User: The target is acyl carrier protein from Acinetobacter.

Target sequence: MNSEKTIEDRLKTVIKEKFGLVEMRPSTSLVEDLHFDGQDTLDLSMAIEAEFGFEVQDEEMEKIDTFQSLVDYVTNKG

Starting antibody Fv: VH: QVQLVQSGAEVKKPGASVKVSCKASGYTFTRLYINWVRQAPGQGLEWMGWIDPKSGDTDYAQKVQGRVTMTADTSTSTAYMDLRSLRSDDTAVYYCARSTKPSKNSFMDVWGQGTTVTVSS VL: DIVMTQTPLSLSVTPGQPASISCKSSQSLLDSDGINYLYWYLQKPGQPPQLLIYEGSNRVSGVPDRFSGSGSGTDFTLKISRVEAEDVGIYYCMQGIQTPYTFGQGTKVEIK

Structure prediction before any mutation:
Amino acid sequence: MNSEKTIEDRLKTVIKEKFGLVEMRPSTSLVEDLHFDGQDTLDLSMAIEAEFGFEVQDEEMEKIDTFQSLVDYVTNKG
Amino acid sequence: QVQLVQSGAEVKKPGASVKVSCKASGYTFTRLYINWVRQAPGQGLEWMGWIDPKSGDTDYAQKVQGRVTMTADTSTSTAYMDLRSLRSDDTAVYYCARSTKPSKNSFMDVWGQGTTVTVSS
Amino acid sequence: DIVMTQTPLSLSVTPGQPASISCKSSQSLLDSDGINYLYWYLQKPGQPPQLLIYEGSNRVSGVPDRFSGSGSGTDFTLKISRVEAEDVGIYYCMQGIQTPYTFGQGTKVEIK
């Protein structure tokens, strides 16, 4: 049974549970605004893979800089 | 569970100082800024400033510049606001609130419970 | 400093009826990125403020859909389609486009 949750809402939930970040605006930068490091990026990749069921490539993850670009990435992957 | 838990109420005389603490839990303390906002009795909200716990950088509202110092202790995940030379019009509830790193956006999503500071002779 | 002006300053509303709060800023809050840096907070009695609406019109997760924000530039509106007893408190708009971040004077909403 499909939930009516958007990809954005599912991503917010993933990030909230993993990093304690409850609200982010589309332009929130993971590195510049949230100080994500390499380990945070790996942890995020793994959490996305677990939630959405697809493999996240390192090269693809390197191109993701904002919350919106993360939403767009997951949307296009599906 | 993300929380900001503040120190208890304070009663001070004019000319004294107060230091309010704000302990963060449930997220990486150095990832987000801590803002301080106060509210005088029966009045609106007044932003006082922010601190970046990672760098120690601060920006203070001009009205309190020179009397306020905001600090952060990353080892205890605790932010502090020290307000000096207290006057009766500093009587207020003082809130801490976290936000994303502030270019143009102080999107304060989680607030502490507030600390009442009363300044009276 | 950017001055934020709310009207009305007080509303007394029959339960189930709509409420509308206006917020006007002395400078545009619409940035070149297309984002309005305008925020709505509710402060319920005895509680810290809580964020309801960010960037003009976006509801925070868990905020009921009877709350809606609209407007752009210098003129913004918060609407409550059907006021309930739990909506009592003081509503503040805030600009986040530049420091010092500034709040409107507040609008007290109460049930009559």

Model: All structures and binding effects discussed here are computed predictions, not measurements.

User: Numbering sequentially along each chain, what does light I35N do in round 1?

Model: Light I35, in CDR-L1, grazes target R25 and S27. Predicted binding is essentially unchanged, so the starting design remains the incumbent. The asparagine grazes only R25, and the heavy K104 backbone gains a hydrogen bond to that arginine. Such a peripheral position seems to tolerate either side chain.

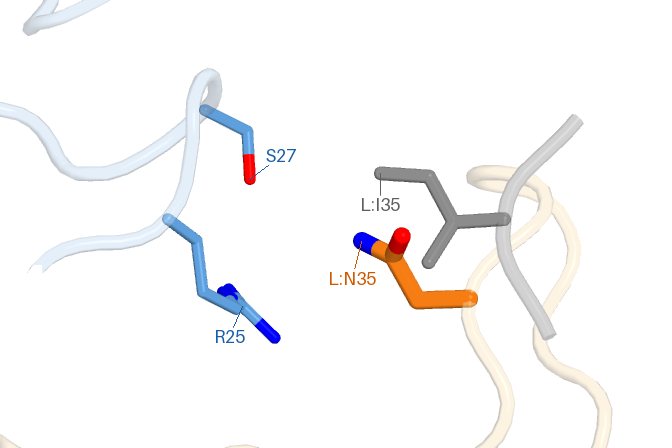
Light I35N near target R25 and S27, with the old side chain gray, the new one orange and target residues blue. These views use one predicted model apiece and draw its polar contacts as dashes; a bond that most other predictions lack is treated as absent in the text.

User: Round 2 is heavy L32V + light Y54F. What happens?

Model: Heavy L32, in CDR-H1, rests against target L21, while framework light Y54 skims target K12, E23 and M24. The pair is predicted to diminish binding and is dropped. The variant cannot be placed reliably. Shortening the leucine may loosen a hydrophobic contact, but neither mutation can be blamed individually.

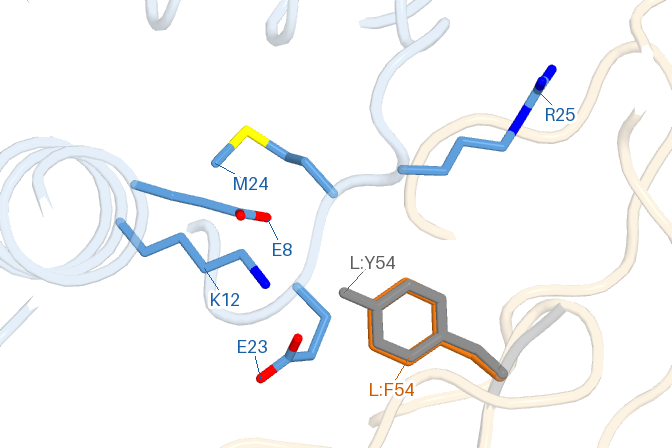
Light Y54F, overlaid on the incumbent's pose, near target K12, E23 and M24.

User: And round 3, heavy R98Y + light V60Y?

Model: Heavy R98, in CDR-H3, hydrogen-bonds to the target G20 backbone, and light V60, in CDR-L2, lies against target E23. This variant is less likely to bind, by the model, so the incumbent stays. Its pose is too uncertain to show whether either tyrosine fits.

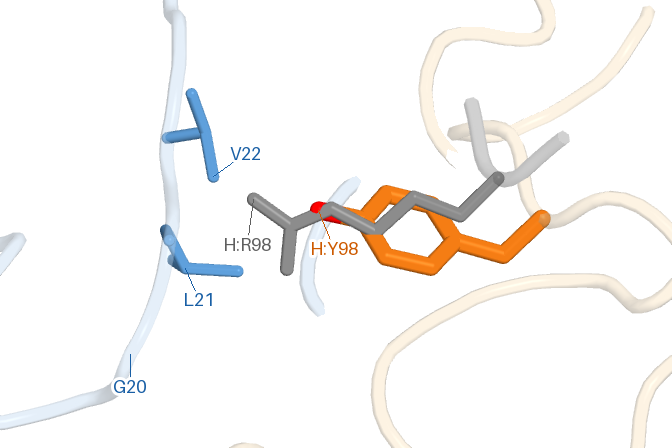
Heavy R98Y beside target G20, L21 and V22.

User: What about heavy R98F alone in round 4?

Model: This replaces the same arginine that bonds to target G20. Predicted binding is weaker, and the mutation is discarded. No dependable pose emerges, but a phenylalanine side chain cannot donate that hydrogen bond, which may explain the loss.

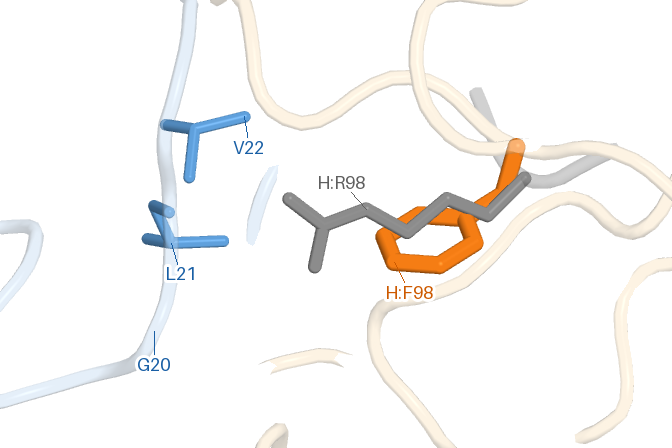
Heavy R98F, overlaid on the incumbent's pose, near target G20, L21 and V22.

User: How does light E55D fare in round 5?

Model: Light E55, in CDR-L2, lies against target R25 and forms a salt bridge with it. The mutation is expected to enhance affinity and joins the incumbent. Aspartate keeps both interactions, and light Y39 gains a hydrogen bond to target R25. The shorter acid probably holds the arginine where the tyrosine can also reach it.

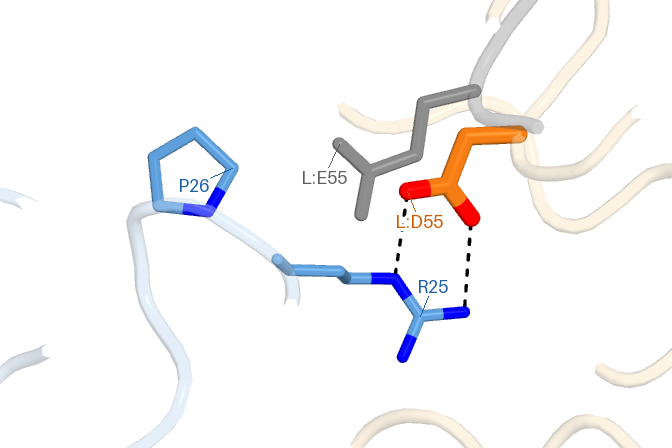
Light E55D beside target R25 and P26.

User: What does heavy R98S do in round 6?

Model: It exchanges the partner of the target G20 backbone for a small polar residue. This is expected to reduce affinity, so arginine stays. Serine makes no lasting target contact, and heavy K101 loses a hydrogen bond to the target E32 backbone. Since small and aromatic replacements both fall short, arginine's reach and hydrogen bonding likely matter.

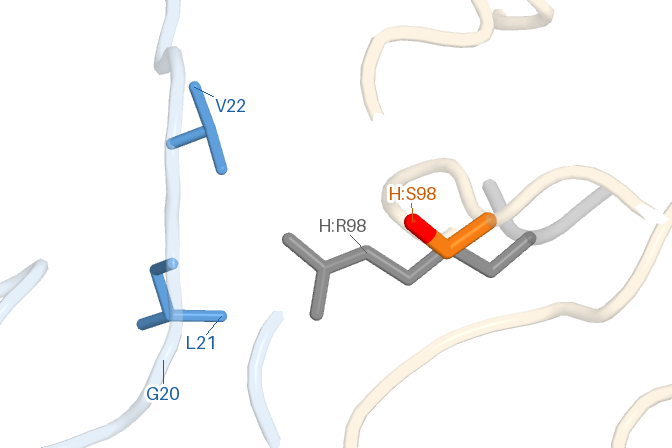
Heavy R98S near target G20, L21 and V22.

User: Round 7 is heavy F107G. What is predicted?

Model: Heavy F107, in CDR-H3, presses against target E23 and R25. Glycine is predicted to boost binding and is carried forward. It has no persistent target contact itself, but heavy K101 and K104 gain salt bridges to target D33, and heavy K54 settles against target H35. Removing the ring may free the loop to bring its lysines to the acid.

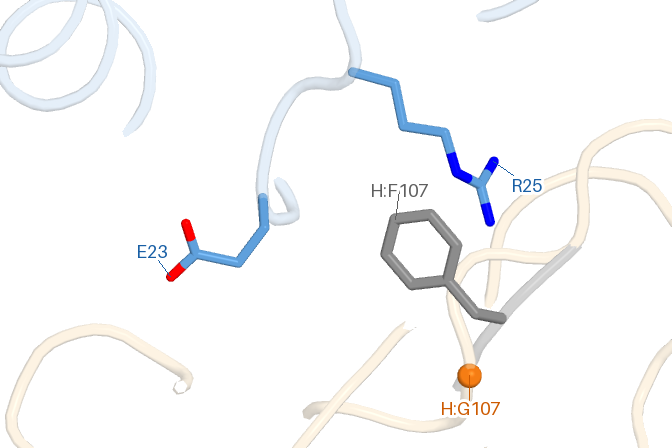
Heavy F107G beside target E23 and R25.

User: And heavy R31Q in round 8?

Model: Heavy R31, in CDR-H1, nestles against target L21, L34 and F36, hydrogen-bonds to the L34 backbone and forms a salt bridge with target D40. Expected affinity stays about level, and the incumbent stands. Glutamine offers only a hydrogen bond to D40. Heavy K54 also leaves target H35, and light Y39 loses its bond to target R25. The contacts do not explain why these losses cost so little.

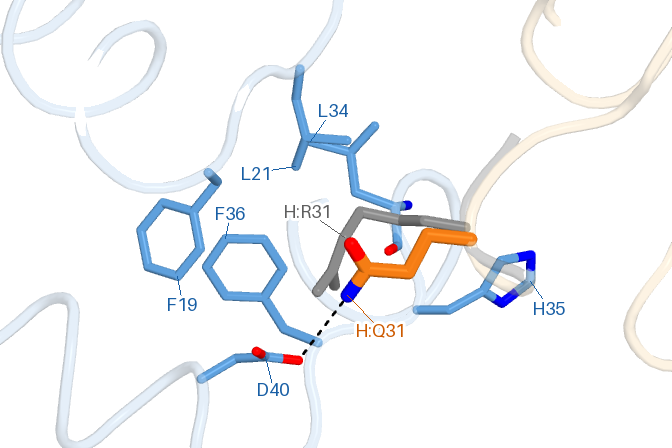
Heavy R31Q among target L21, L34, F36 and D40.

User: What comes of heavy T30Q + heavy D109F in round 9?

Model: Heavy T30, in CDR-H1, brushes target H35, and heavy D109, in CDR-H3, sits against target V22. Predicted binding is stronger, so both mutations enter the incumbent.

Heavy Q30 still only brushes H35, whereas heavy F109 covers target V22 and E23. Target E23 changes partners: it gains a salt bridge with heavy R98 and contact with heavy T100 and S106, while losing contact with light Y54 and hydrogen bonds with light S61. Replacing a nearby acid with a ring plausibly favors this arrangement, though neither mutation is tested alone.

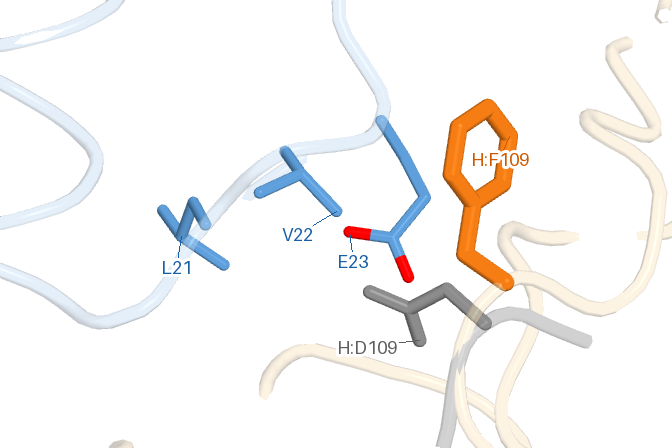
Heavy D109F beside target L21, V22 and E23.

User: How about heavy K104D in round 10?

Model: Heavy K104, in CDR-H3, lies against target D33 in a salt bridge, and its backbone hydrogen-bonds to target R25. Reversing the charge is predicted to diminish binding, so lysine stays. Aspartate keeps the backbone bond and adds a salt bridge to R25 and a hydrogen bond to target T28, but it sits close to D33. Repulsion between the acids probably outweighs the gains.

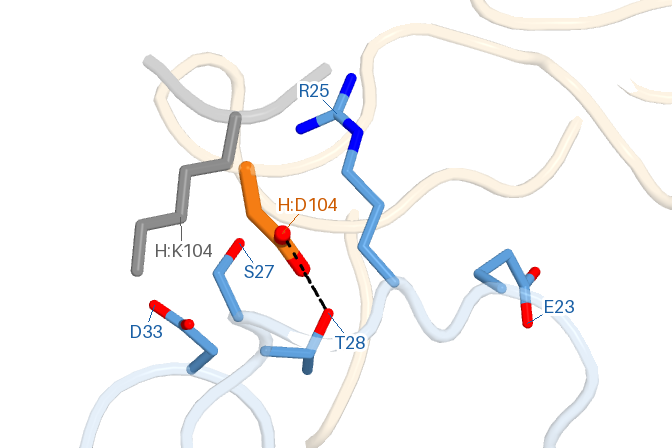
Heavy K104D near target R25, T28 and D33.

User: Round 11 is heavy K54Q. What follows?

Model: Heavy K54, in CDR-H2, leans on target H35. The variant is about as likely to bind, by the model, and is not adopted. Glutamine only skims the histidine, while heavy R31 gains contact with it, perhaps compensating.

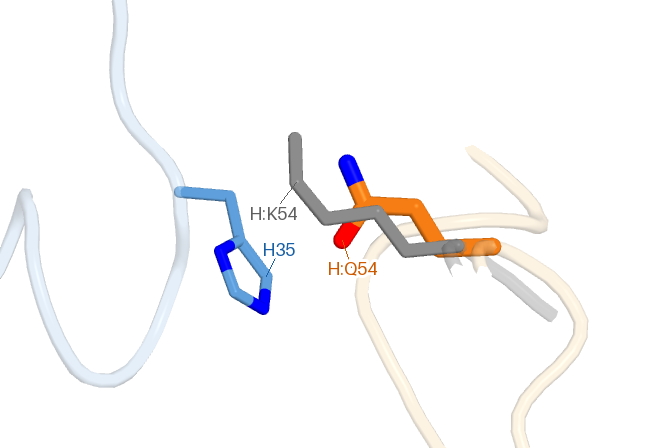
Heavy K54Q beside target H35.

User: What does heavy F109P do in round 12?

Model: Heavy F109 covers target V22 and E23. With proline, predicted binding is weaker, and the incumbent holds. Proline touches the same residues, while heavy K101 gains packing against target D33 and heavy K104 bonds to the target S27 backbone. These contacts do not account for the decline; proline's smaller surface or constrained backbone might.

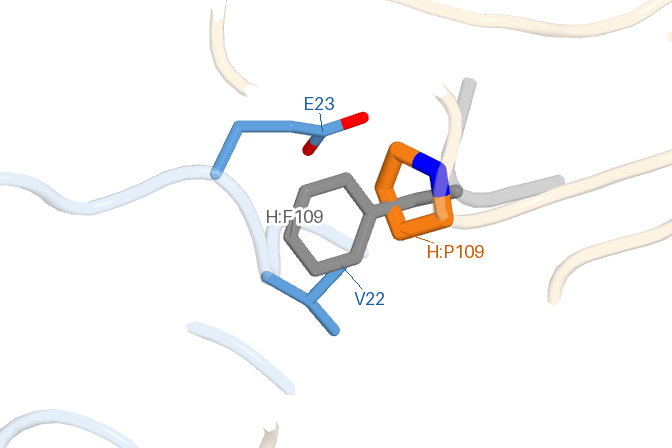
Heavy F109P beside target V22 and E23.

User: And round 13, heavy K104P?

Model: This lysine pairs with target D33 and bonds to target R25 through its backbone. Proline is expected to reduce affinity sharply and is rejected. It keeps the backbone bond and rests against R25, but the D33 contact disappears. Heavy N105 also loses its backbone bond to R25, and heavy S106 leaves target E23. Proline likely distorts the loop as well as removing a useful charge.

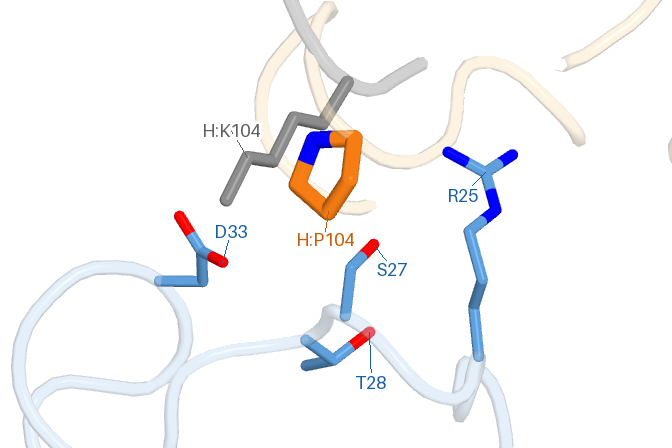
Heavy K104P near target R25, S27, T28 and D33.

User: What about heavy T100A in round 14?

Model: Heavy T100, in CDR-H3, sits against target E23. Predicted binding hardly moves, so threonine remains. Alanine only grazes E23 and heavy S106 loses it, but heavy L32 now reaches it, and heavy K101 gains packing against target D33. Neighboring residues seem able to make up the difference.

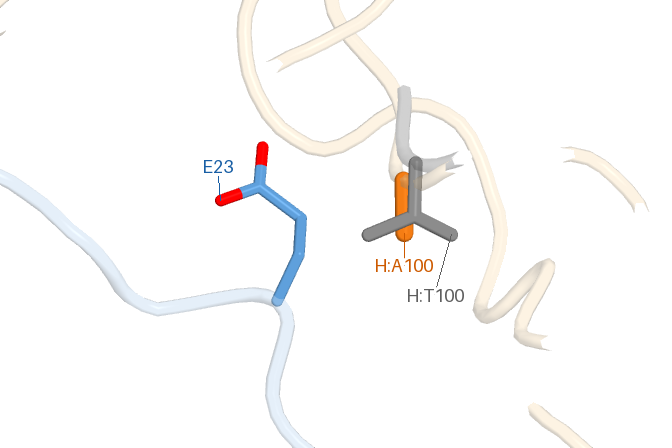
Heavy T100A beside target E23.

User: How does light Y37E fare in round 15?

Model: Light Y37, in CDR-L1, makes only glancing contact with target R25. The variant is far less likely to bind, by the model, and is set aside. Light E37 and light D31 both gain salt bridges to R25, but heavy N105 trades its backbone hydrogen bond to that arginine for simple packing. Heavy Y27 also loses target G20, and heavy S106 loses target E23. The added charge may draw R25 out of position, or the tyrosine may be supporting the neighboring loops.

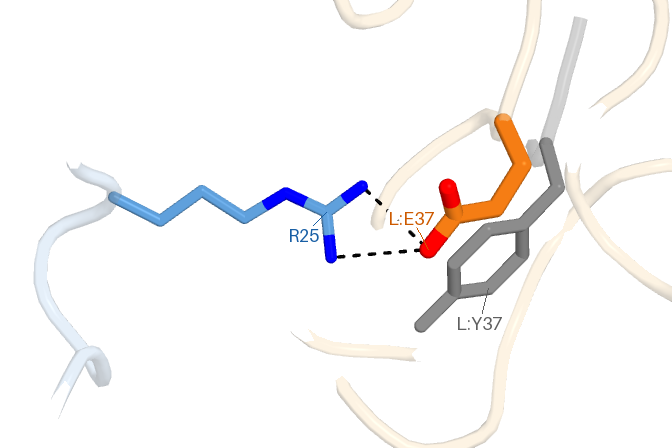
Light Y37E beside target R25.

User: Round 16 is light D55Y. What happens?

Model: Light D55 forms a salt bridge with target R25. Predicted binding is much weaker with tyrosine, so aspartate stays. The tyrosine lies against R25 and hydrogen-bonds to it, but the salt bridge is gone, as is the heavy N105 backbone bond to R25. A bulky neutral residue apparently cannot position the arginine as a short acid does.

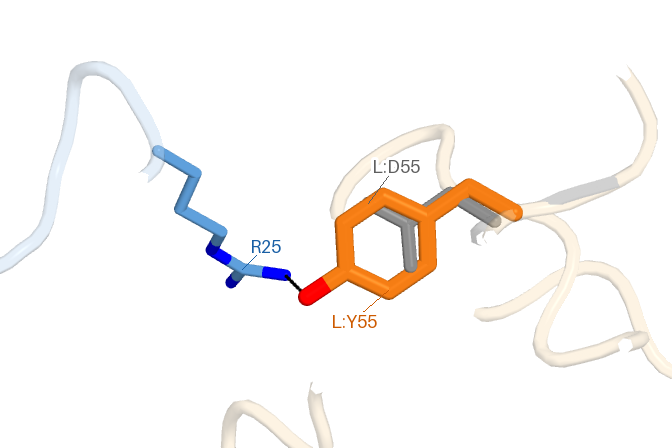
Light D55Y beside target R25.

User: Which design is best overall?

Model: It is the incumbent from round 9, carrying heavy T30Q + heavy F107G + heavy D109F + light E55D. Its predicted binding is far stronger than the starting design's, and its interface is modelled with confidence.

Final sequence: VH: QVQLVQSGAEVKKPGASVKVSCKASGYTFQRLYINWVRQAPGQGLEWMGWIDPKSGDTDYAQKVQGRVTMTADTSTSTAYMDLRSLRSDDTAVYYCARSTKPSKNSGMFVWGQGTTVTVSS VL: DIVMTQTPLSLSVTPGQPASISCKSSQSLLDSDGINYLYWYLQKPGQPPQLLIYDGSNRVSGVPDRFSGSGSGTDFTLKISRVEAEDVGIYYCMQGIQTPYTFGQGTKVEIK

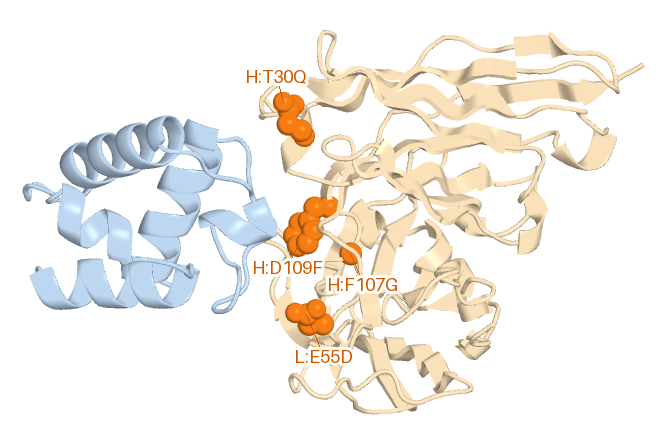
The whole final complex, with the target pale blue, the binder pale orange and side chains that differ from the start as orange spheres.

User: What does this target want from a binder?

Model: The predictions favor carefully placed charges: a short acid at light 55 for target R25, lysines at heavy 101 and 104 for target D33, and arginine at heavy 98 for target E23 and the G20 backbone. They also favor glycine at heavy 107 and phenylalanine at heavy 109, over target V22 and E23, although the latter's gain comes jointly with heavy T30Q. Light 35 and heavy 31, 54 and 100 tolerate the substitutions tried.

They argue against replacing heavy R98, placing an acid beside target D33, putting proline at heavy 104 or 109, or using tyrosine at light 55 or glutamate at light 37. The largest predicted losses all coincide with losing the heavy N105 backbone bond to target R25, so preserving the geometry around that arginine appears more valuable than adding salt bridges to it.